A phenylalanine stands on a helix of the target, an SCP2 domain-containing protein from Bacillales, with a methionine and another phenylalanine just before it. Two helices of a 71-residue minibinder lie against this patch. All structures and outcomes here are computed, so each verdict reflects a predicted interface and not a measured affinity.

Target sequence: MSEVWSRMTTAMNANPDPIQNENVRYEFQLKEGEAKQLVLKHGEASIEEAGSGEPNCTLKLSEKDLVKMIEGDLSASGAFMFGKLKVEGKMGYALKLESLLSEYTF

Starting binder: NLKGMKLTKDQVIDLYADQVLIAVAPFRKKRGELYEEFGLENAEAIEKVIERNFDKTVAEIKRTLIKEYLN

The predicted pose of the binder on its target:
């Protein structure tokens, strides 16, 4: 299991202000085979198994690229433009995630 | 004055996504032109320039929409 999931939830729960008003479910499907859902709800961030709920947005990318994204070395919009990220659902959710990730140092 | 209308947060996000998607095609085209002109030996430099300029464009789209519709 990748450590990226706990990195995201630890940072977000330590500083919930940017997610205080979020009510969204992102599904991440890593090319290496792991899939998880990041749930932002009531000012809390949690990780659930893929399939736990209907996601607003599904993001398909490598684990390496997800790590680059949370470290600020690759934007979600750039990853999409370069074909490193595939988005199912509204692109607006992916762009909002990009803004949320920029609020944190993971 | 269009009735002083303010867009909802979701409407602004949709406009933002639409403009980012519109910008993707020109940047992909420009990247291809640079590869054709300068060759694969310059691929790393080409990718960095394109990424930086695309990120600037996305940031400008976001800033313009915030200024125009959300303040």
């Amino acid at each position: 299991m990748s450590e990226v999931w706990s990195r995201m939830t630890t940072a977000m729960n330590a500083n919930p202000d940017p997610i205080q008003n979020e009510n969204v479910r992102y599904e991440f499907q890593l090319k290496e085979g792991e899939a998880k859902q990041l749930v932002l709800k009531h000012g809390e961030a949690s990780i659930e198994e893929a399939g736990s709920g209907e996601p607003n947005c599904t993001l398909k990318l490598s684990e390496k690229d997800l790590v680059k994204m949370i470290e600020g070395d690759l934007s979600a919009s750039g990853a999409f433009m370069f074909g490193k990220l595939k988005v199912e659902g509204k692109m607006g959710y992916a762009l909002k995630l990009e803004s949320l990730l920029s609020e944190y140092t993971f | 004055n269009l009735k002083g209308m303010k867009l909802t947060k979701d409407q602004v996000i949709d406009l933002y996504a639409d403009q980012v998607l519109i910008a993707v095609a020109p940047f992909r085209k420009k990247r291809g032109e640079l590869y054709e002109e300068f060759g694969l030996e310059n691929a790393e430099a080409i990718e960095k320039v394109i990424e930086r300029n695309f990120d600037k464009t996305v940031a400008e789209i976001k800033r313009t929409l915030i200024k125009e519709y959300l303040n």

That phenylalanine is target Phe82. The binder's first helix runs from target Lys90, Met91, Leu95 and Lys96 across to Phe80, Met81 and Phe82, and its second returns past target Ser75 and Ser77. Every replacement is made in the binder and judged against the best design so far, initially the starting design.

## Candidate 1: Ala17Ile

What does Ala17Ile do to binding?

It is predicted to impair binding severely. In the first helix, Ala17 rests against target Met91, whereas the isoleucine variant cannot be placed reliably on the target. A methyl group probably fits where a branched side chain crowds the interface. Alanine stays.

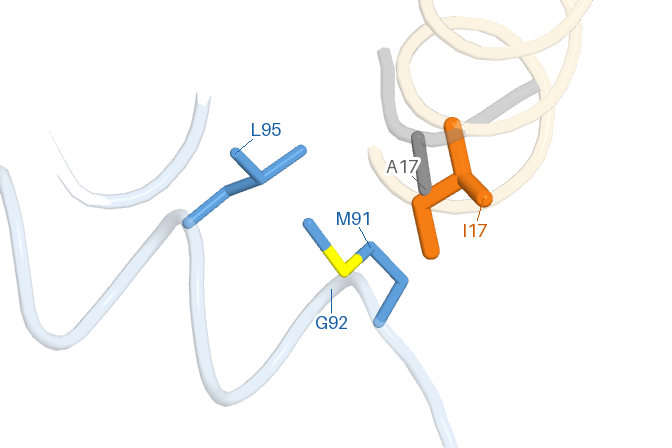
Ala17Ile, with the old side chain in gray, the new one in orange, and target Met91, Gly92 and Leu95 in blue. Here and below, any dashes link polar atoms that lie close in one sampled model; only those that persist from model to model count as bonds in the text.

## Candidate 2: Arg28Tyr

Does the Arg28Tyr variant lose affinity for the target?

Yes, predicted affinity falls. Arg28, in the first helix, hydrogen-bonds to the backbone of target Phe80 and Met81 and lies against Met81. With tyrosine, the docking is uncertain. Its rigid ring and single hydroxyl seem a poor substitute for arginine's flexible reach and multiple donors, so arginine is kept.

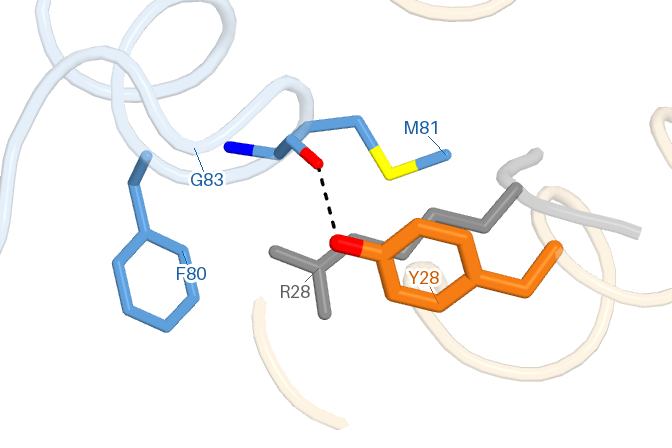
Arg28Tyr beside target Phe80, Met81 and Gly83.

## Candidate 3: Glu47Met

Does binding survive Glu47Met intact?

No, modelled binding weakens greatly. Glu47, in the second helix, touches target Phe82. Methionine often suits an aromatic neighbour, yet no dependable complex emerges. The position may need a polar or acidic group, although the contact alone does not explain the loss. The replacement is dropped.

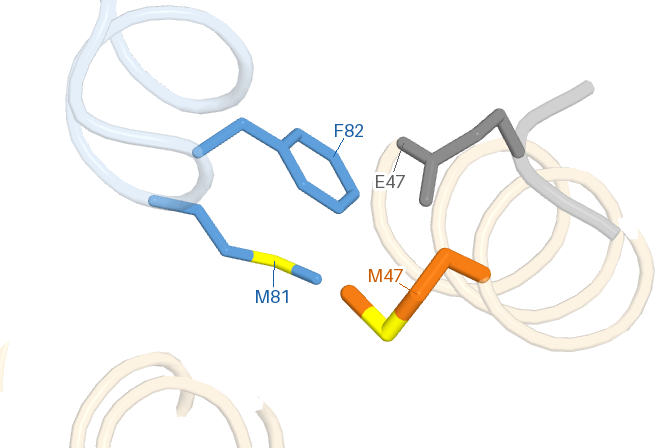
Glu47Met with target Met81 and Phe82.

## Candidate 4: Val58Glu

Is Val58Glu affinity-enhancing, affinity-reducing or affinity-neutral?

It is predicted to be strongly affinity-reducing. Val58, in the second helix, sits against target Ser77, and the variant has no well-defined placement. Glutamate is longer and charged, and may be costly to shield from water here. Valine remains.

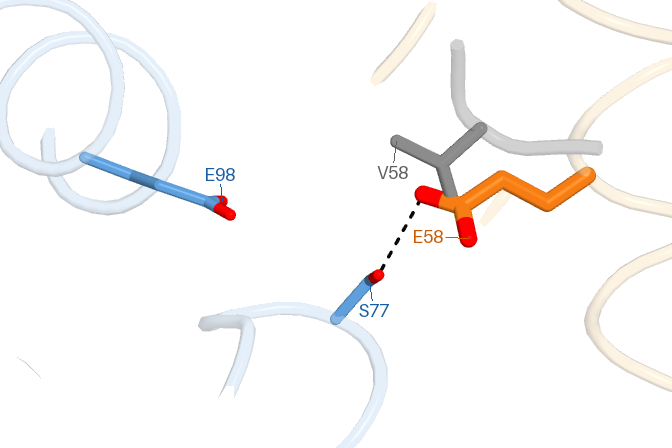
Val58Glu near target Ser77 and Glu98.

## Candidate 5: Phe54Ser

How does Phe54Ser affect binding?

It sharply impairs computed binding. From the second helix, Phe54 covers target Ser77, Gly78 and Met81, where glycine's lack of a side chain can let a ring approach closely. Serine leaves the complex unresolved, probably because it cannot fill that space. Phenylalanine is retained.

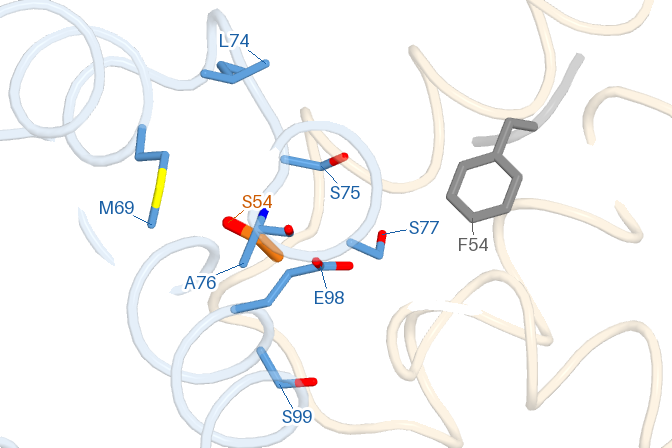
Phe54Ser laid onto the earlier design's pose, with target residues including Leu74, Ser75 and Ser77.

## Candidate 6: Asp14Trp

Does Asp14Trp cost the binder affinity?

Yes, a loss is predicted. Asp14, in the first helix, forms a salt bridge with target Lys90. Tryptophan removes the charge and adds bulk, and either could explain why the variant finds no reliable position. Aspartate stays.

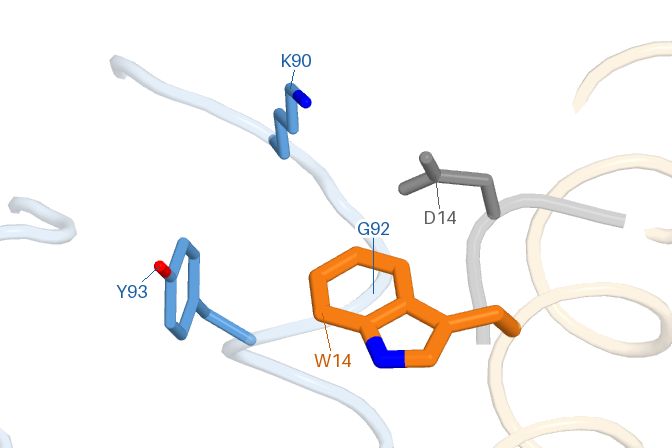
Asp14Trp with target Lys90, Gly92 and Tyr93.

## Candidate 7: Phe27Ala

Does binding survive Phe27Ala intact?

Yes, and it is predicted to improve greatly. Phe27, in the first helix, contacts target Met81, and alanine keeps that contact with far less bulk. The ring may have crowded the methionine and hindered the helices from settling around it. This variant becomes the best design so far.

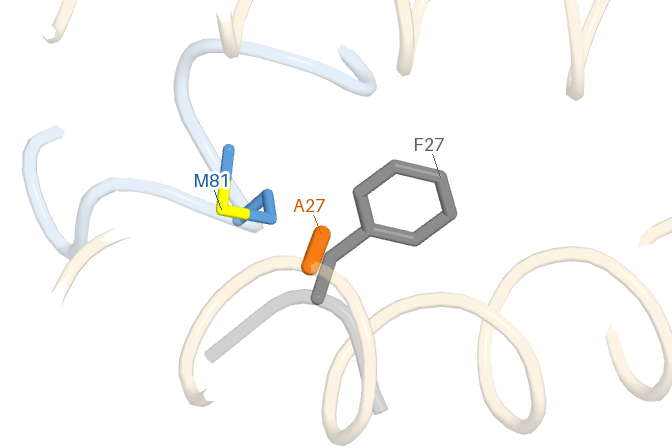
Phe27Ala beside target Met81.

## Candidate 8: Glu51Lys

Does Glu51Lys count as enhancing, reducing or neutral for affinity?

It is about neutral in the prediction. Both residues lean on target Phe82 from the second helix. Since reversing the charge matters little, the contact probably relies on the hydrocarbon stretch they share. The best design so far keeps Glu51.

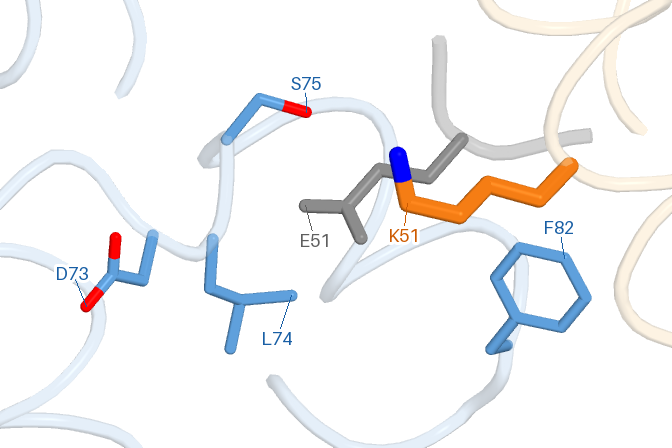
Glu51Lys with target Asp73, Leu74, Ser75 and Phe82.

## Candidate 9: Asp14Phe

What does Asp14Phe do to binding?

It greatly impairs predicted binding. In the design carrying Ala27, binder Asp14 only grazes target Lys90, yet phenylalanine leaves the docking in doubt. So faint a contact hardly explains the loss, though opposite charges can attract without touching. The replacement is set aside.

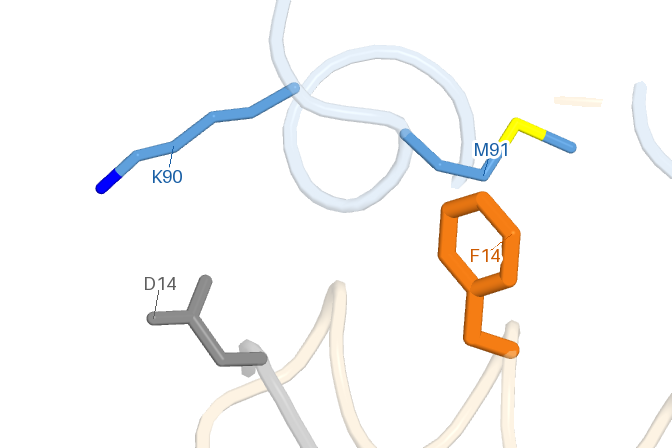
Asp14Phe laid onto the earlier design's pose, near target Lys90 and Met91.

## Candidate 10: Val58Gln

Does the Val58Gln variant lose affinity?

Yes, computed affinity drops steeply. Valine's contact with target Ser77 gives way to an uncertain arrangement. Neutral glutamine fares poorly, as glutamate does, which suggests that length or polarity matters beyond charge. Valine is kept.

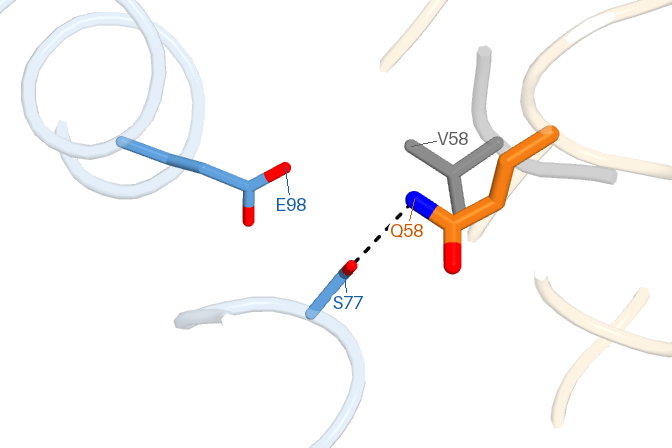
Val58Gln near target Ser77 and Glu98.

## Candidate 11: Ile50Phe

Does binding come through Ile50Phe intact?

No, it is expected to weaken greatly. Ile50, in the second helix, nestles against target Met81 and Phe82, while the variant yields no trustworthy complex. Both side chains are hydrophobic, so the ring's size or shape is the likely obstacle. Isoleucine stays.

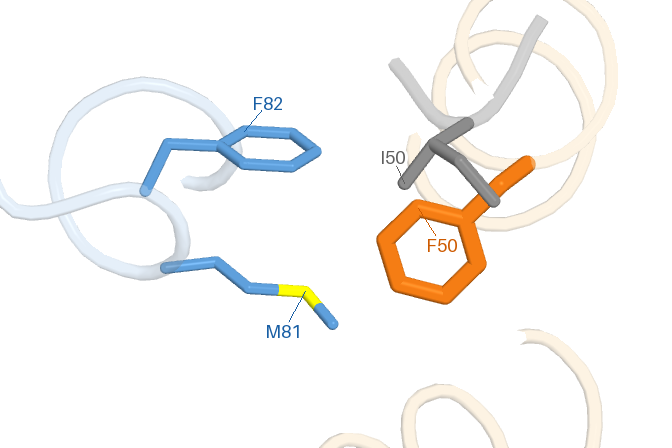
Ile50Phe beside target Met81 and Phe82.

## Candidate 12: Val20Gln

Is Val20Gln affinity-enhancing, affinity-reducing or affinity-neutral?

It is strongly affinity-reducing in the model. Val20, in the first helix, meets target Leu95, and with glutamine the binder's position is unclear. An amide probably finds few hydrogen-bond partners in these nonpolar surroundings. Valine remains.

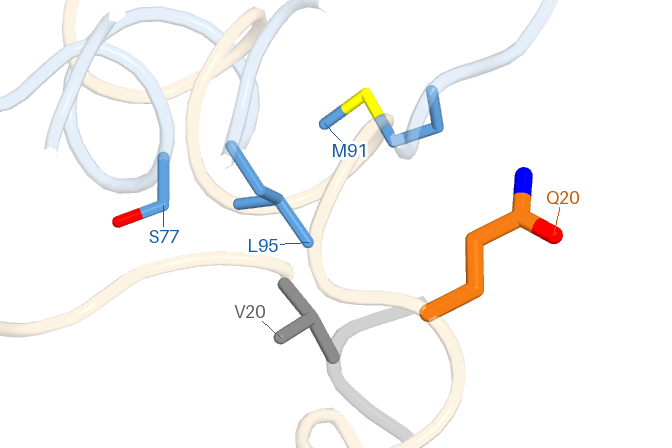
Val20Gln laid onto the earlier design's pose, with target Ser77, Met91 and Leu95.

## Candidate 13: Asp14Ile

How does Asp14Ile affect binding?

It severely impairs modelled binding. Aspartate brushes target Lys90, whereas isoleucine gives no settled interface. Tryptophan, phenylalanine and isoleucine all lose here, which points to a preference for a small, acidic residue and not merely an intolerance of rings. Asp14 is retained.

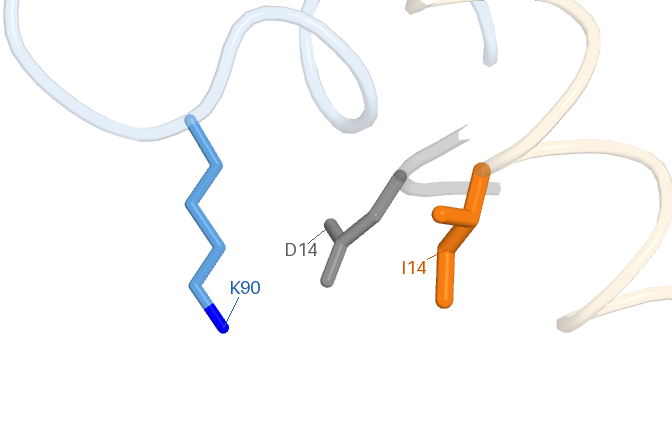
Asp14Ile beside target Lys90.

## Candidate 14: Ala17Met

Does Ala17Met cost the binder affinity?

Yes, the predicted loss is large. Alanine fits against target Met91, but the methionine variant cannot be docked with confidence. A flexible chain thus fails as the branched isoleucine does, suggesting that there is simply little room. Alanine stays.

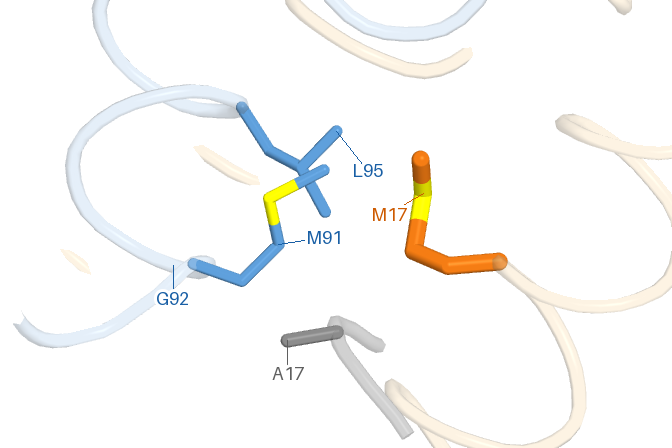
Ala17Met laid onto the earlier design's pose, with target Met91, Gly92 and Leu95.

## Candidate 15: Tyr16Ile

Does binding survive Tyr16Ile intact?

Yes, and predicted binding improves. Isoleucine preserves this first-helix position's contact with target Leu95. Elsewhere, binder Asp10 gains a salt bridge to target Lys96, and binder Lys62 trades a hydrogen bond to target Ser99 for a salt bridge to Glu98. The smaller aliphatic side chain may let the binder shift enough to pair these charges. Ile16 joins Ala27 in the best design so far.

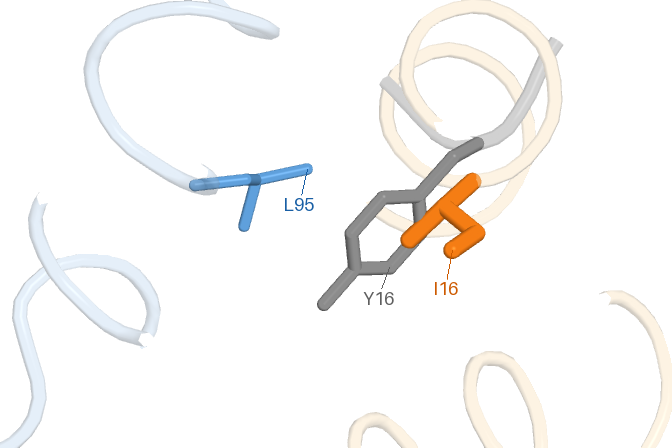
Tyr16Ile beside target Leu95.

## Candidate 16: Val24Thr

Does Val24Thr count as enhancing, reducing or neutral for affinity?

It is predicted to reduce affinity greatly. Val24, in the first helix, presses against target Phe80 and Met81, and threonine leaves the placement unreliable. The two residues are similar in shape, so the likely penalty is a hydroxyl where a methyl group met a hydrophobic surface. Valine is kept.

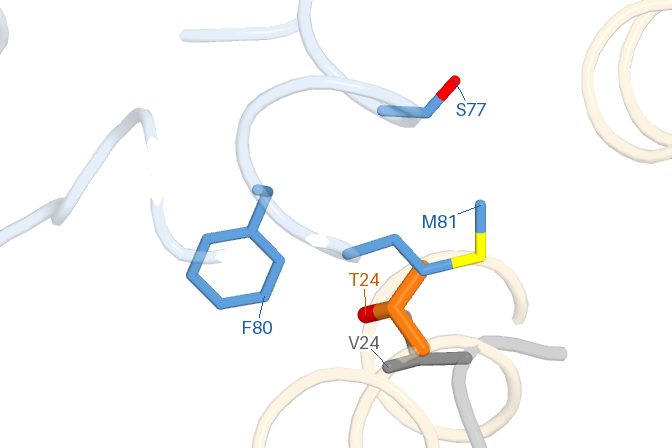
Val24Thr with target Ser77, Phe80 and Met81.

## Candidate 17: Glu47Asp

What does Glu47Asp do to binding?

It enhances computed binding. Aspartate touches target Phe82 just as glutamate does, so the contacts do not explain the gain. Together with the loss for methionine, it suggests that a short, acidic side chain suits this spot. Asp47 is carried forward.

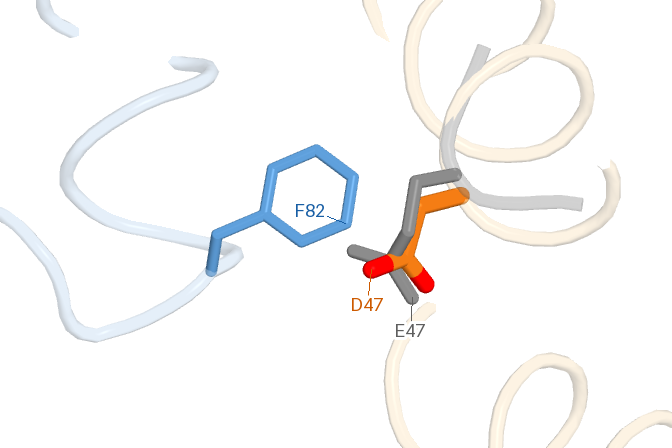
Glu47Asp beside target Phe82.

## Candidate 18: Pro26Ala

Does the Pro26Ala variant lose affinity?

No, predicted affinity is roughly preserved. Neither residue makes a lasting target contact from this first-helix position, although binder Ile16 loses its contact with target Leu95. Alanine generally suits a helix better than proline, but no advantage appears here, and Pro26 stays.

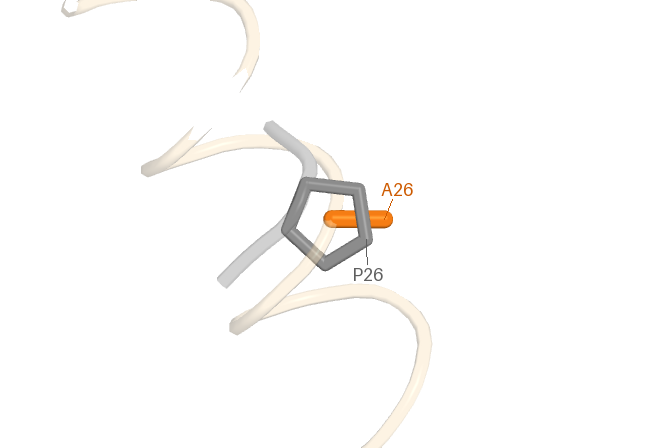
Pro26Ala, with no target residue close enough to be drawn.

## What this target wants

The best design overall is candidate 17, which combines Tyr16Ile, Phe27Ala and Glu47Asp. It is predicted to bind far better than the starting design, with a confidently modelled interface.

Final binder: NLKGMKLTKDQVIDLIADQVLIAVAPARKKRGELYEEFGLENAEAIDKVIERNFDKTVAEIKRTLIKEYLN

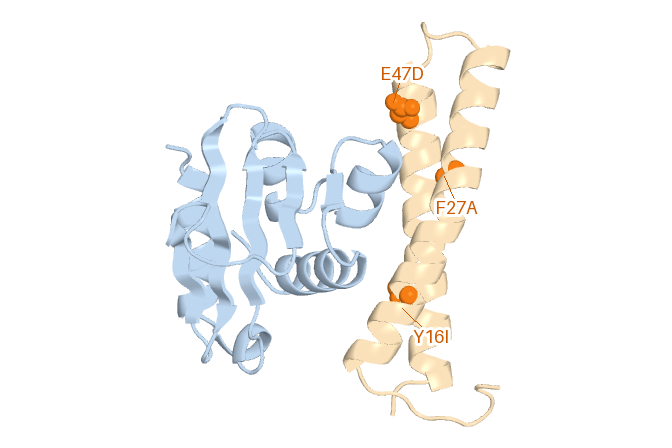
The final complex, with the target in pale blue, the binder in pale orange and the side chains that differ from the start as orange spheres.

The predictions favor closely fitted nonpolar side chains around target Phe80, Met81 and Phe82: valine at binder position 24, alanine at 27, isoleucine at 50 and phenylalanine at 54, with valine at 58 against target Ser77. Near target Met91 and Leu95, they favor isoleucine at 16, a tiny residue at 17 and valine over glutamine at 20, although Val20 is not among the final contacts.

Among the binder's polar positions, they favor Arg28 for bonding to the target backbone, Asp14 opposite target Lys90, and a short acid at 47. Binder Asp10, Asp55 and Lys62 add polar contacts, and Ile13, Leu21 and Arg31 add packing, but no candidate tests them. Positions 26 and 51 tolerate the replacements tried.

The predictions disfavor extra bulk at 17, aromatic rings at 27 and 50, polar replacements at 20, 24, 54 and 58, tyrosine at 28, and hydrophobic residues in place of the acids at 14 and 47.